# Side-chain choices in a minibinder for a Mut7-C protein

A tryptophan, with a broad ring that can both pack and donate a hydrogen bond, stands out in this site on the Mut7-C RNAse domain-containing protein from Methanothrix. The binder is a 91-residue miniprotein. All structures and binding outcomes here are computed predictions, and none comes from an assay.

Target sequence: MLMRLGRWLRLAGHDVENPRSMSDVDLIAQAGDRRTLLTRDRSLAELCEREGVRCILIRSSHIDEQLREVRGRGIDLSLNPERCTICNGELLDMGNGRWMCSECGKIYWRGSHWRGIEARLRSLGS

Starting binder: LKRELIRIIEKEAKIAKRKGKKGDKKFERRLKRMARNLKKNLDILIKFFREQGIESKKERKRFIRKFFEKFREDYENGKLGPREHRRRLIA

Predicted complex (target, then binder):
Amino acid sequence: MLMRLGRWLRLAGHDVENPRSMSDVDLIAQAGDRRTLLTRDRSLAELCEREGVRCILIRSSHIDEQLREVRGRGIDLSLNPERCTICNGELLDMGNGRWMCSECGKIYWRGSHWRGIEARLRSLGS
Amino acid sequence: LKRELIRIIEKEAKIAKRKGKKGDKKFERRLKRMARNLKKNLDILIKFFREQGIESKKERKRFIRKFFEKFREDYENGKLGPREHRRRLIA
Repeated sequence: MLMRLGRWLRLAGHDVENPRSMSDVDLIAQAGDRRTLLTRDRSLAELCEREGVRCILIRSSHIDEQLREVRGRGIDLSLNPERCTICNGELLDMGNGRWMCSECGKIYWRGSHWRGIEARLRSLGS
Repeated sequence: LKRELIRIIEKEAKIAKRKGKKGDKKFERRLKRMARNLKKNLDILIKFFREQGIESKKERKRFIRKFFEKFREDYENGKLGPREHRRRLIA
């Protein structure tokens, strides 16, 4: 389960689903040709290869290494406030460094916390 | 302060509902959900107001009104309807 990685990827602006209690066959059907599956399960990754579904096998259990792995596969990790980390809803641009989730109303803004997030994403390499 | 913010949120949500298209149940459901979730996250909203220097009741009310107006406007302009995803993942 890659819930923490998914939240970081949403901070980078990616649309990330986190399905629960779903069979390998159902995951592959949900991904189709529109989504890339991220998994630590080798059997699922092998099935994706056979079925032609884009898949990234995540080898590390540590979040910083997982982020480096996905970046190495071409996924942009620049901080990009387009997605809510909690519910995956689109963020509304309120201007002046402020964003609001259009689904749940969570507010995001540039502050000291924001700078820490930027620094961590930057430290993962360039 | 929390009770004051709850009253403001409920009032401004009602205003946004009245300004919306009559009978648009999808908009009404999203607006109600938005207001409910904003009330659930009052600690975050208060932290936001403190960091932004929004400290008077008048300033807080104006911001919350602007918040709901932006939501309504983006909904009406199609910015919040069915969306195409650019980069999509399952994790």

Each mutant is made from, and compared with, the parent sequence, meaning the best design so far.

## Helix 3 and the binder's strand

Q: Would you keep the F67A mutant or drop it?

A: Keep it; predicted binding improves, and it becomes the parent sequence. The starting binder has no reliable placement, whereas the mutant settles with Ala67, on helix 3, against target Met94 and Met100. A methyl group probably fits where a ring crowds these methionines.

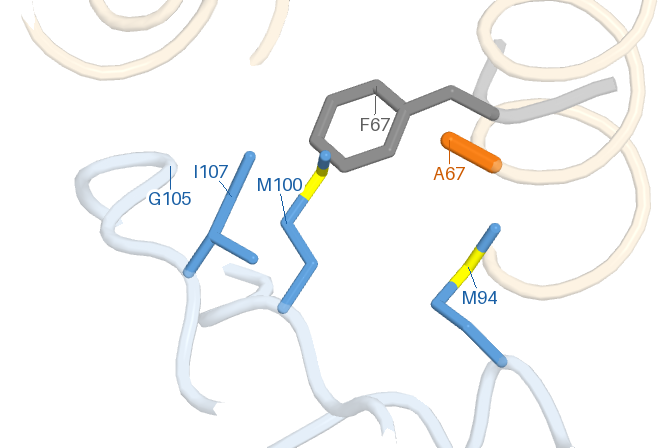
F67A, with the old side chain in gray, the new in orange, and target Met94, Met100, Gly105 and Ile107 in blue. These views use one predicted model apiece and draw its polar contacts as dashes; the text follows the consensus of the predictions, so the two can differ.

Q: Do R86M and L89G together compromise recognition of the target?

A: No, predicted recognition is about the same, and the parent sequence stays. In the binder's loop, Met86 gives up arginine's glancing contacts. On its strand, Gly89 loses leucine's packing against target Leu9, His14, Val16 and Ile75, and its backbone pairing moves from target Asp15 and Glu17 to Thr36. The contacts do not explain why these losses are tolerated.

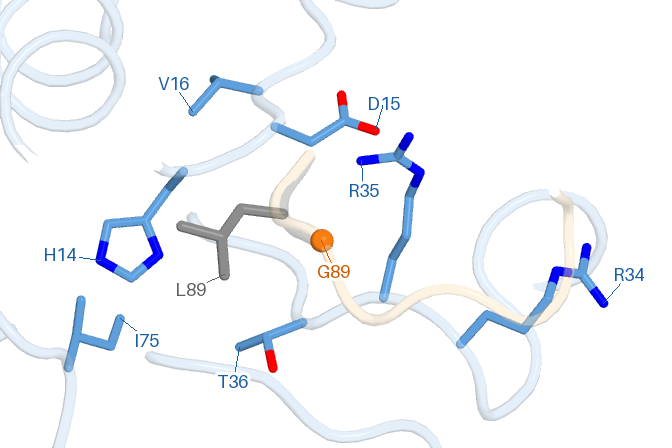
L89G beside target His14, Asp15, Val16, Thr36 and Ile75.

Q: What verdict would you give R87E for binding the target?

A: Neutral; computed binding is flat, so the substitution is set aside. Arg87 on the binder's strand only grazes the target. Glu87 lies against target His14 and Ile75 and hydrogen-bonds through its backbone to His14 and Asp15, while binder Ala91 loses touch with target Leu38.

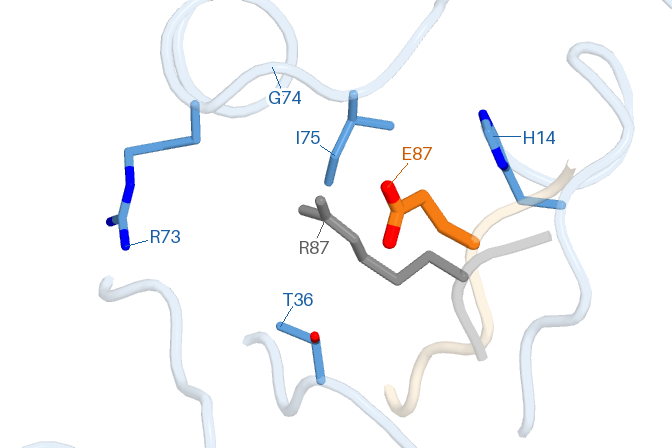
R87E near target His14, Thr36 and Ile75.

## The helices and the adjoining loop

Q: Would you keep or drop the mutant carrying N41V and L80K?

A: Drop it; predicted binding suffers, and no dependable pose remains. Valine cannot make the side-chain hydrogen bond from helix 2's Asn41 to the backbone of target Cys104. Lysine puts a charge where Leu80, in the binder's loop, rests on target Ser102. Either could be responsible.

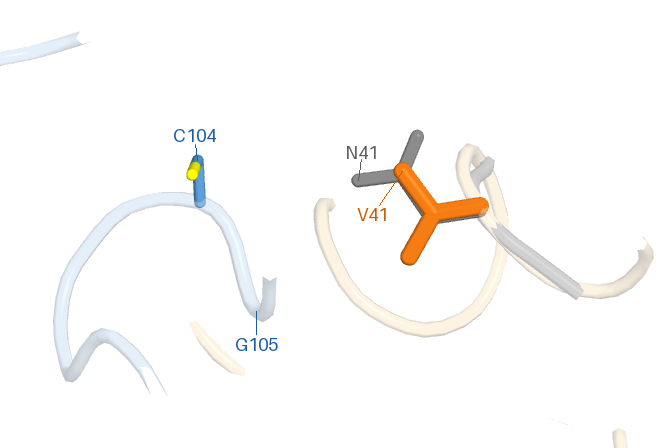
N41V laid onto the parent's pose, beside target Cys104 and Gly105.

Q: Does combining F63S with R87K compromise recognition?

A: Yes, modelled recognition is compromised, and the parent sequence stands. The mutant cannot be placed with confidence. Phe63 on helix 3 packs against target Met94, Arg98 and Met100, whereas binder Arg87 hardly engages. Replacing the ring with a small polar group is the likelier cause, though it is not tested alone.

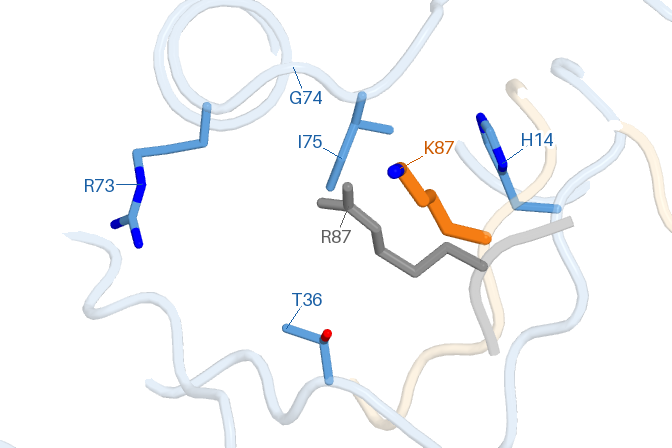
R87K with target His14, Thr36 and Ile75.

Q: What is your verdict on A67L with L80P?

A: Unfavourable; predicted binding goes down, the pose becomes uncertain, and the pair is dropped. Binder Leu67 may crowd target Met94 and Met100, as phenylalanine seems to. Proline could also bend the loop that holds binder Leu80 against target Ser102.

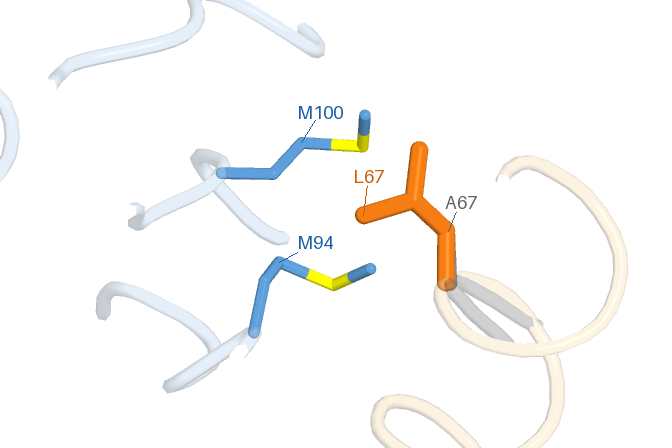
A67L superimposed on the parent's pose, with target Met94 and Met100.

Q: Is I44N a substitution to keep or to drop?

A: Keep it; computed binding improves, giving a new parent sequence. Ile44 on helix 2 has no lasting contact, but Asn44 hydrogen-bonds to the backbone of target Ile107. An amide suits an exposed strand backbone, which plausibly outweighs binder Leu38 losing contact with target Gly105.

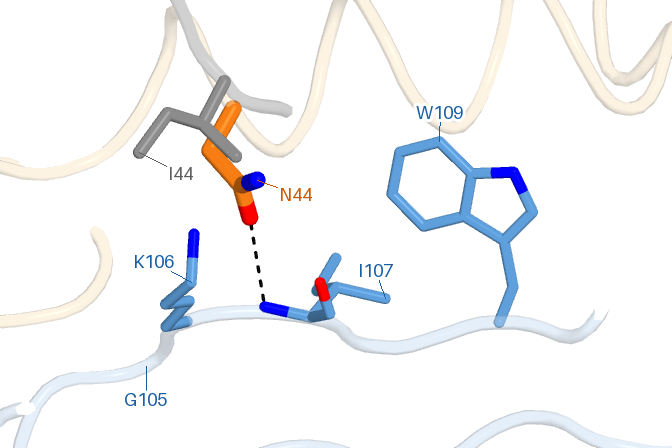
I44N beside target Gly105, Lys106, Ile107 and Trp109.

Q: Does E51D compromise recognition of the target?

A: No, predicted recognition is essentially unaffected, and the parent sequence keeps Glu51. On helix 2, either acid packs against target Trp109 and hydrogen-bonds to it, so the shorter side chain apparently reaches far enough.

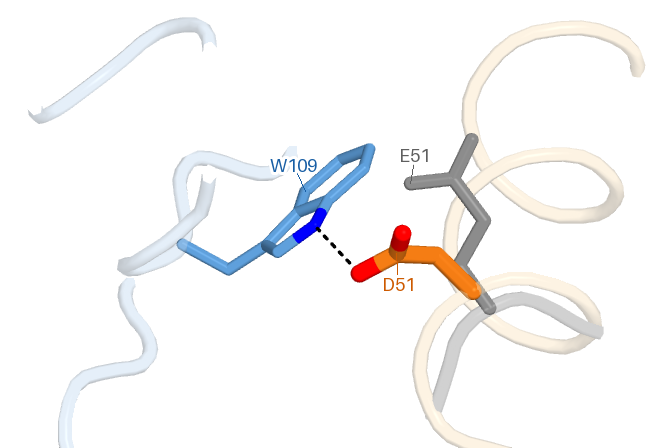
E51D next to target Trp109.

Q: How would you judge F71L for binding?

A: Neutral; modelled binding holds level, and the binder retains Phe71. That helix 3 ring touches target Leu92 and Ser102. Leucine reaches only Leu92, but binder Met34 picks up Ser102, perhaps compensating.

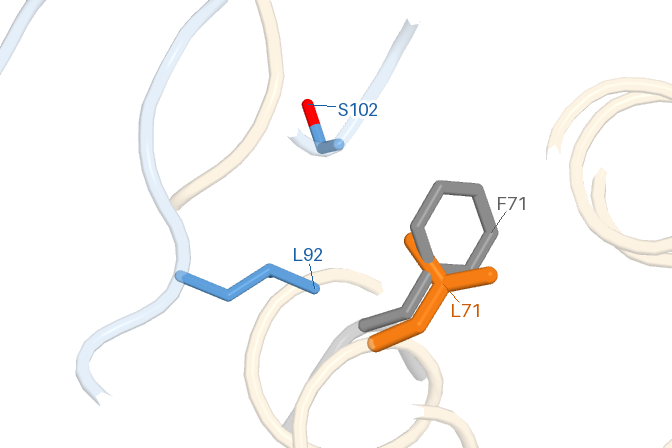
F71L with target Leu92 and Ser102.

## The strand and helix 2

Q: Would you keep or drop N44E combined with R87E?

A: Keep it; predicted binding improves, and both enter the parent sequence. Binder Glu87 again engages target His14, Asp15 and Ile75. Binder Arg86 gains a salt bridge to target Asp76, and binder Gln52 a hydrogen bond to target Arg98. However, binder positions 44 and 51 lose their bonds to target Ile107 and Trp109. Since R87E alone is neutral in an earlier parent, the gain may depend on the combination.

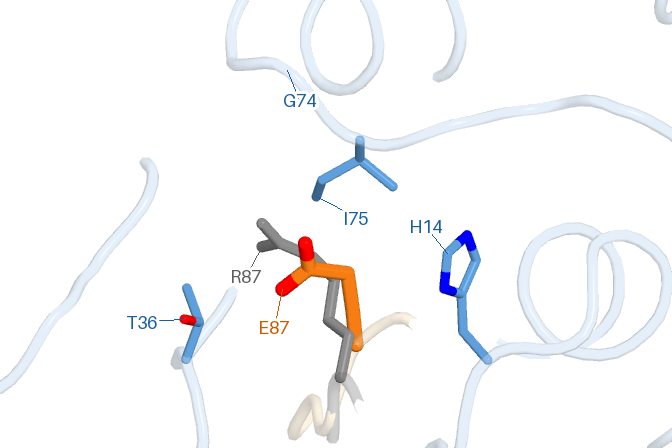
R87E alongside target His14, Thr36, Gly74 and Ile75.

Q: Is recognition compromised by L89W?

A: No, computed recognition hardly moves, so the binder keeps Leu89. Tryptophan preserves the backbone pairing, hydrogen-bonds to target His14 and reaches target Leu38, Ile56 and Ile75 while leaving Leu9. Binder Arg86 and Glu87 each lose an interaction with His14, possibly cancelling any benefit.

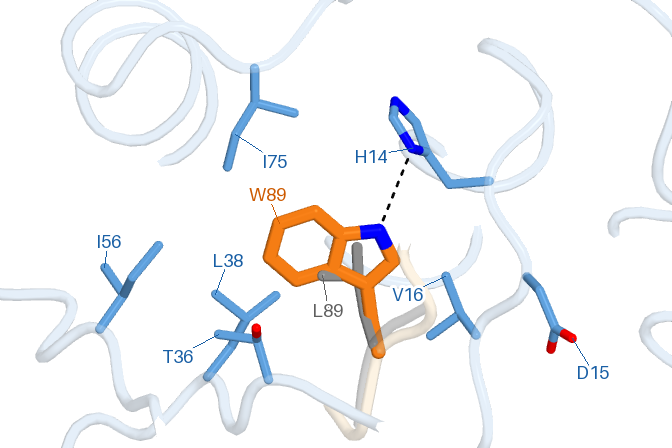
L89W among target His14, Val16, Thr36, Leu38, Ile56 and Ile75.

Q: What verdict would you give N37Q with P82S?

A: Favourable; predicted binding goes up, and both are carried forward. On helix 2, Gln37 stays against target Cys104 but loses asparagine's bond to the backbone of target Glu103. In the binder's loop, Ser82 brushes target Glu90 where proline has no stable contact, and binder Arg86 gains a hydrogen bond to target Ser78. These small changes do not clearly explain the gain.

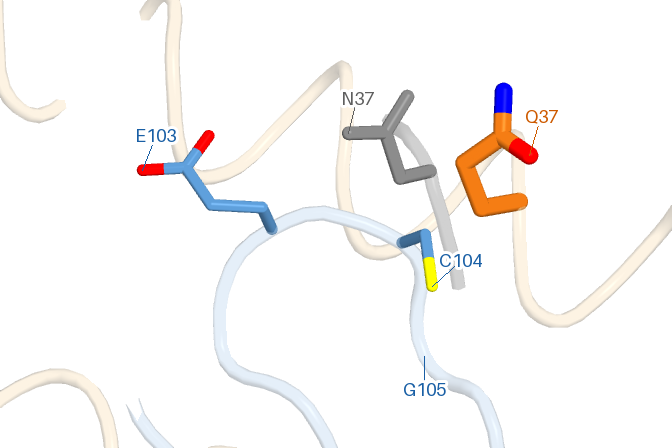
N37Q near target Glu103, Cys104 and Gly105.

Q: Would you keep the Q52F mutant or drop it?

A: Drop it; modelled binding suffers. Both side chains pack from helix 2 against target Arg98 and Trp109, but phenylalanine cannot accept glutamine's hydrogen bond from Arg98. Binder Lys66 also ends up near that arginine, so repulsion may contribute.

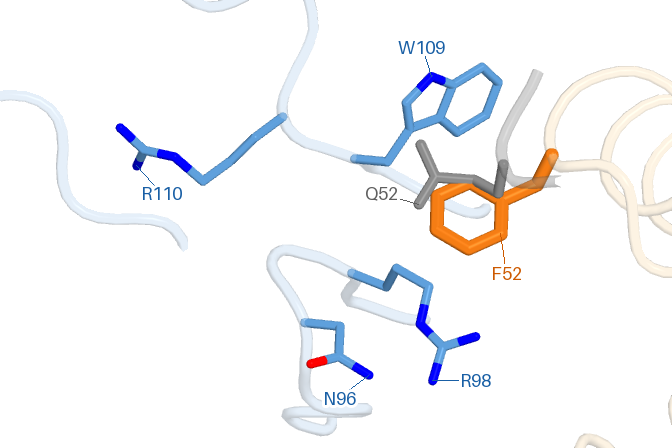
Q52F beside target Asn96, Arg98, Trp109 and Arg110.

Q: Does L89K compromise recognition of the target?

A: Yes, predicted recognition is severely compromised, and the mutant is discarded. Binder Leu89 nestles among target Leu9, His14, Val16 and Thr36. Lysine retains only Val16, its backbone pairing disappears, and binder Arg86 loses its salt bridge to target Asp76. Because glycine and tryptophan are tolerated in earlier mutants, the likely problem is charge in a largely nonpolar pocket.

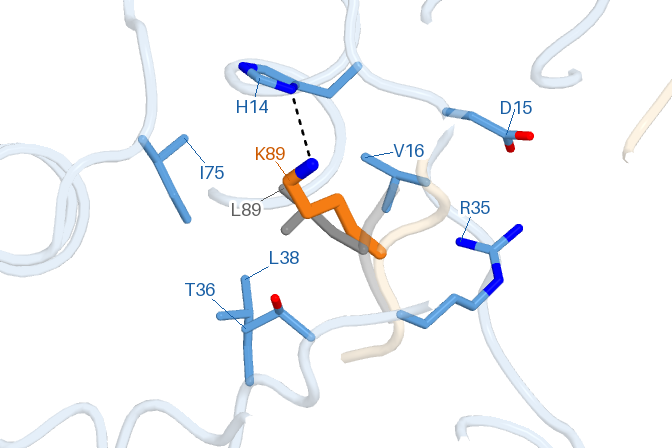
L89K among target His14, Val16, Thr36, Leu38 and Ile75.

Q: What is your verdict on M34F with I90K?

A: Strongly unfavourable; computed binding falls sharply, and neither is kept. Ile90 on the binder's strand packs against target Pro19, Gln30, Ala31, Arg35 and Leu37. Lys90 keeps only a backbone bond to target Leu38, and the pose shifts. On helix 2, Phe34 adds target Met100 and Ser102 to methionine's contact with Leu92. The lysine looks more suspect, but the two effects cannot be separated.

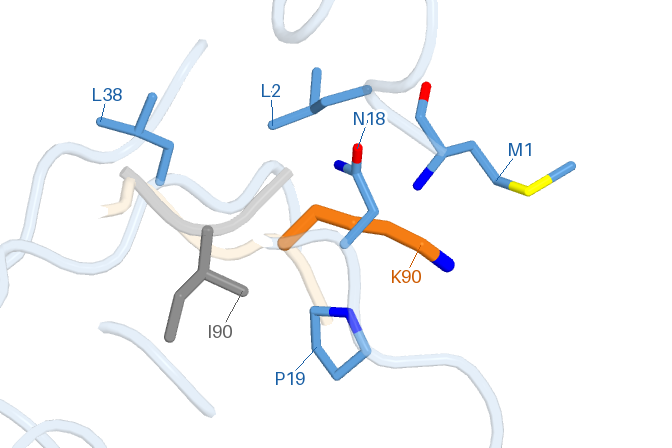
I90K, with the old binder laid onto the new pose, near target Met1, Leu2, Asn18, Pro19 and Leu38.

## Along the face of helix 2

Q: Would you keep or drop E44N together with F48Y?

A: Keep it; predicted binding improves, and this becomes the parent sequence. Binder Asn44 trades the salt bridge that Glu44 by now makes with target Lys106 for packing there and a bond to the backbone of target Ile107. Binder Tyr48 retains phenylalanine's packing against target Arg98, Ile107 and Trp109, and hydrogen-bonds to Arg98 as binder Gln52 lets go. Either substitution, or both, may help.

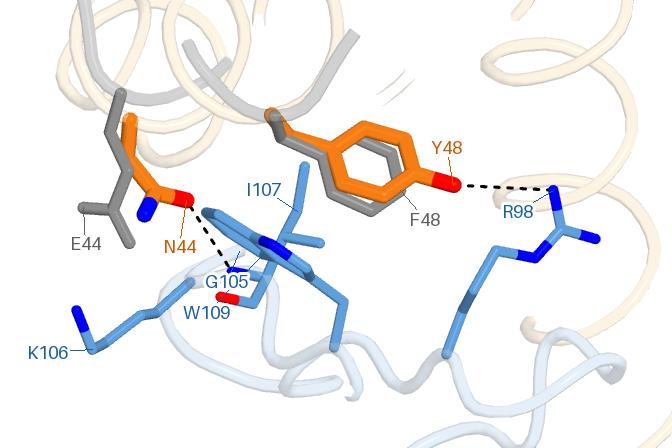
F48Y and E44N with target Arg98, Lys106, Ile107 and Trp109.

Q: Do R30V and L45V together compromise recognition?

A: Yes, modelled recognition is far poorer, and the parent sequence stays. Val30 on helix 2 loses arginine's salt bridge to target Glu103, while binder Val45 still touches target Ile107 as leucine does. Binder Met34 moves from target Leu92 to Met100. The lost charge pair may matter, as may valine's low preference for helices.

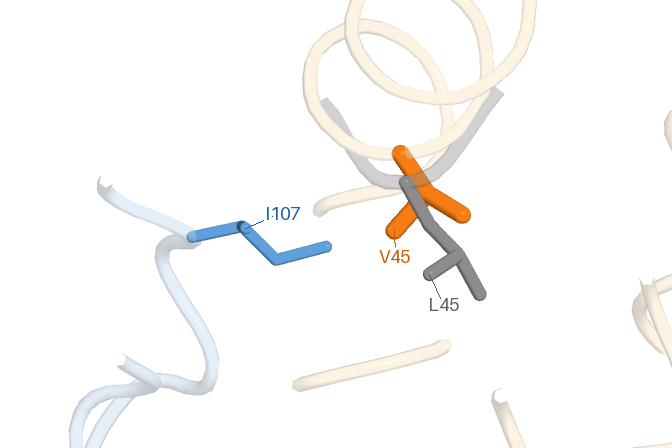
L45V against target Ile107.

## The whole interface

The best design carries N37Q, I44N, F48Y, F67A, P82S and R87E. It has a confidently modelled interface and is predicted to bind far better than the start.

Final binder: LKRELIRIIEKEAKIAKRKGKKGDKKFERRLKRMARQLKKNLDNLIKYFREQGIESKKERKRFIRKAFEKFREDYENGKLGSREHRERLIA

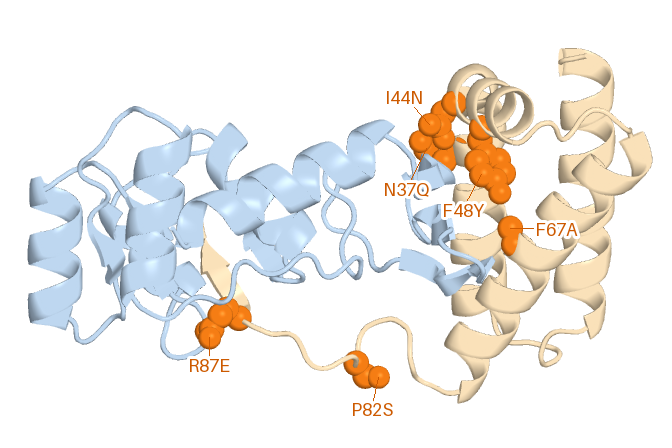
The final complex, with the target in pale blue, the binder in pale orange and side chains that differ from the start as orange spheres.

The predictions favour a binder strand, at positions 87 to 90, that pairs its backbone with target Asp15, Glu17, Thr36 and Leu38. Binder Leu89 and Ile90 supply nonpolar packing, and the neighbouring Arg86 meets target Asp76.

On helix 3, they favour a small Ala67 against target Met94 and Met100, flanked by an aromatic Phe63 and a hydrophobic residue at 71. On helix 2, the favoured design offers amides at 41 and 44 to the target's backbone, Tyr48 to target Arg98 and Trp109, either acid at 51 to Trp109, and Arg30 to target Glu103. Several of these preferences rest on paired substitutions, and position 44 also accepts glutamate alongside Glu87.

The clearest things to avoid in the binder are lysine at 89, phenylalanine at 67, and phenylalanine in place of a hydrogen-bonding Gln52. Paired mutants also suggest caution with lysine at 90, serine at 63, leucine at 67, valine at 30, 41 or 45, and replacing Leu80. Extra contacts alone do not guarantee better predicted binding.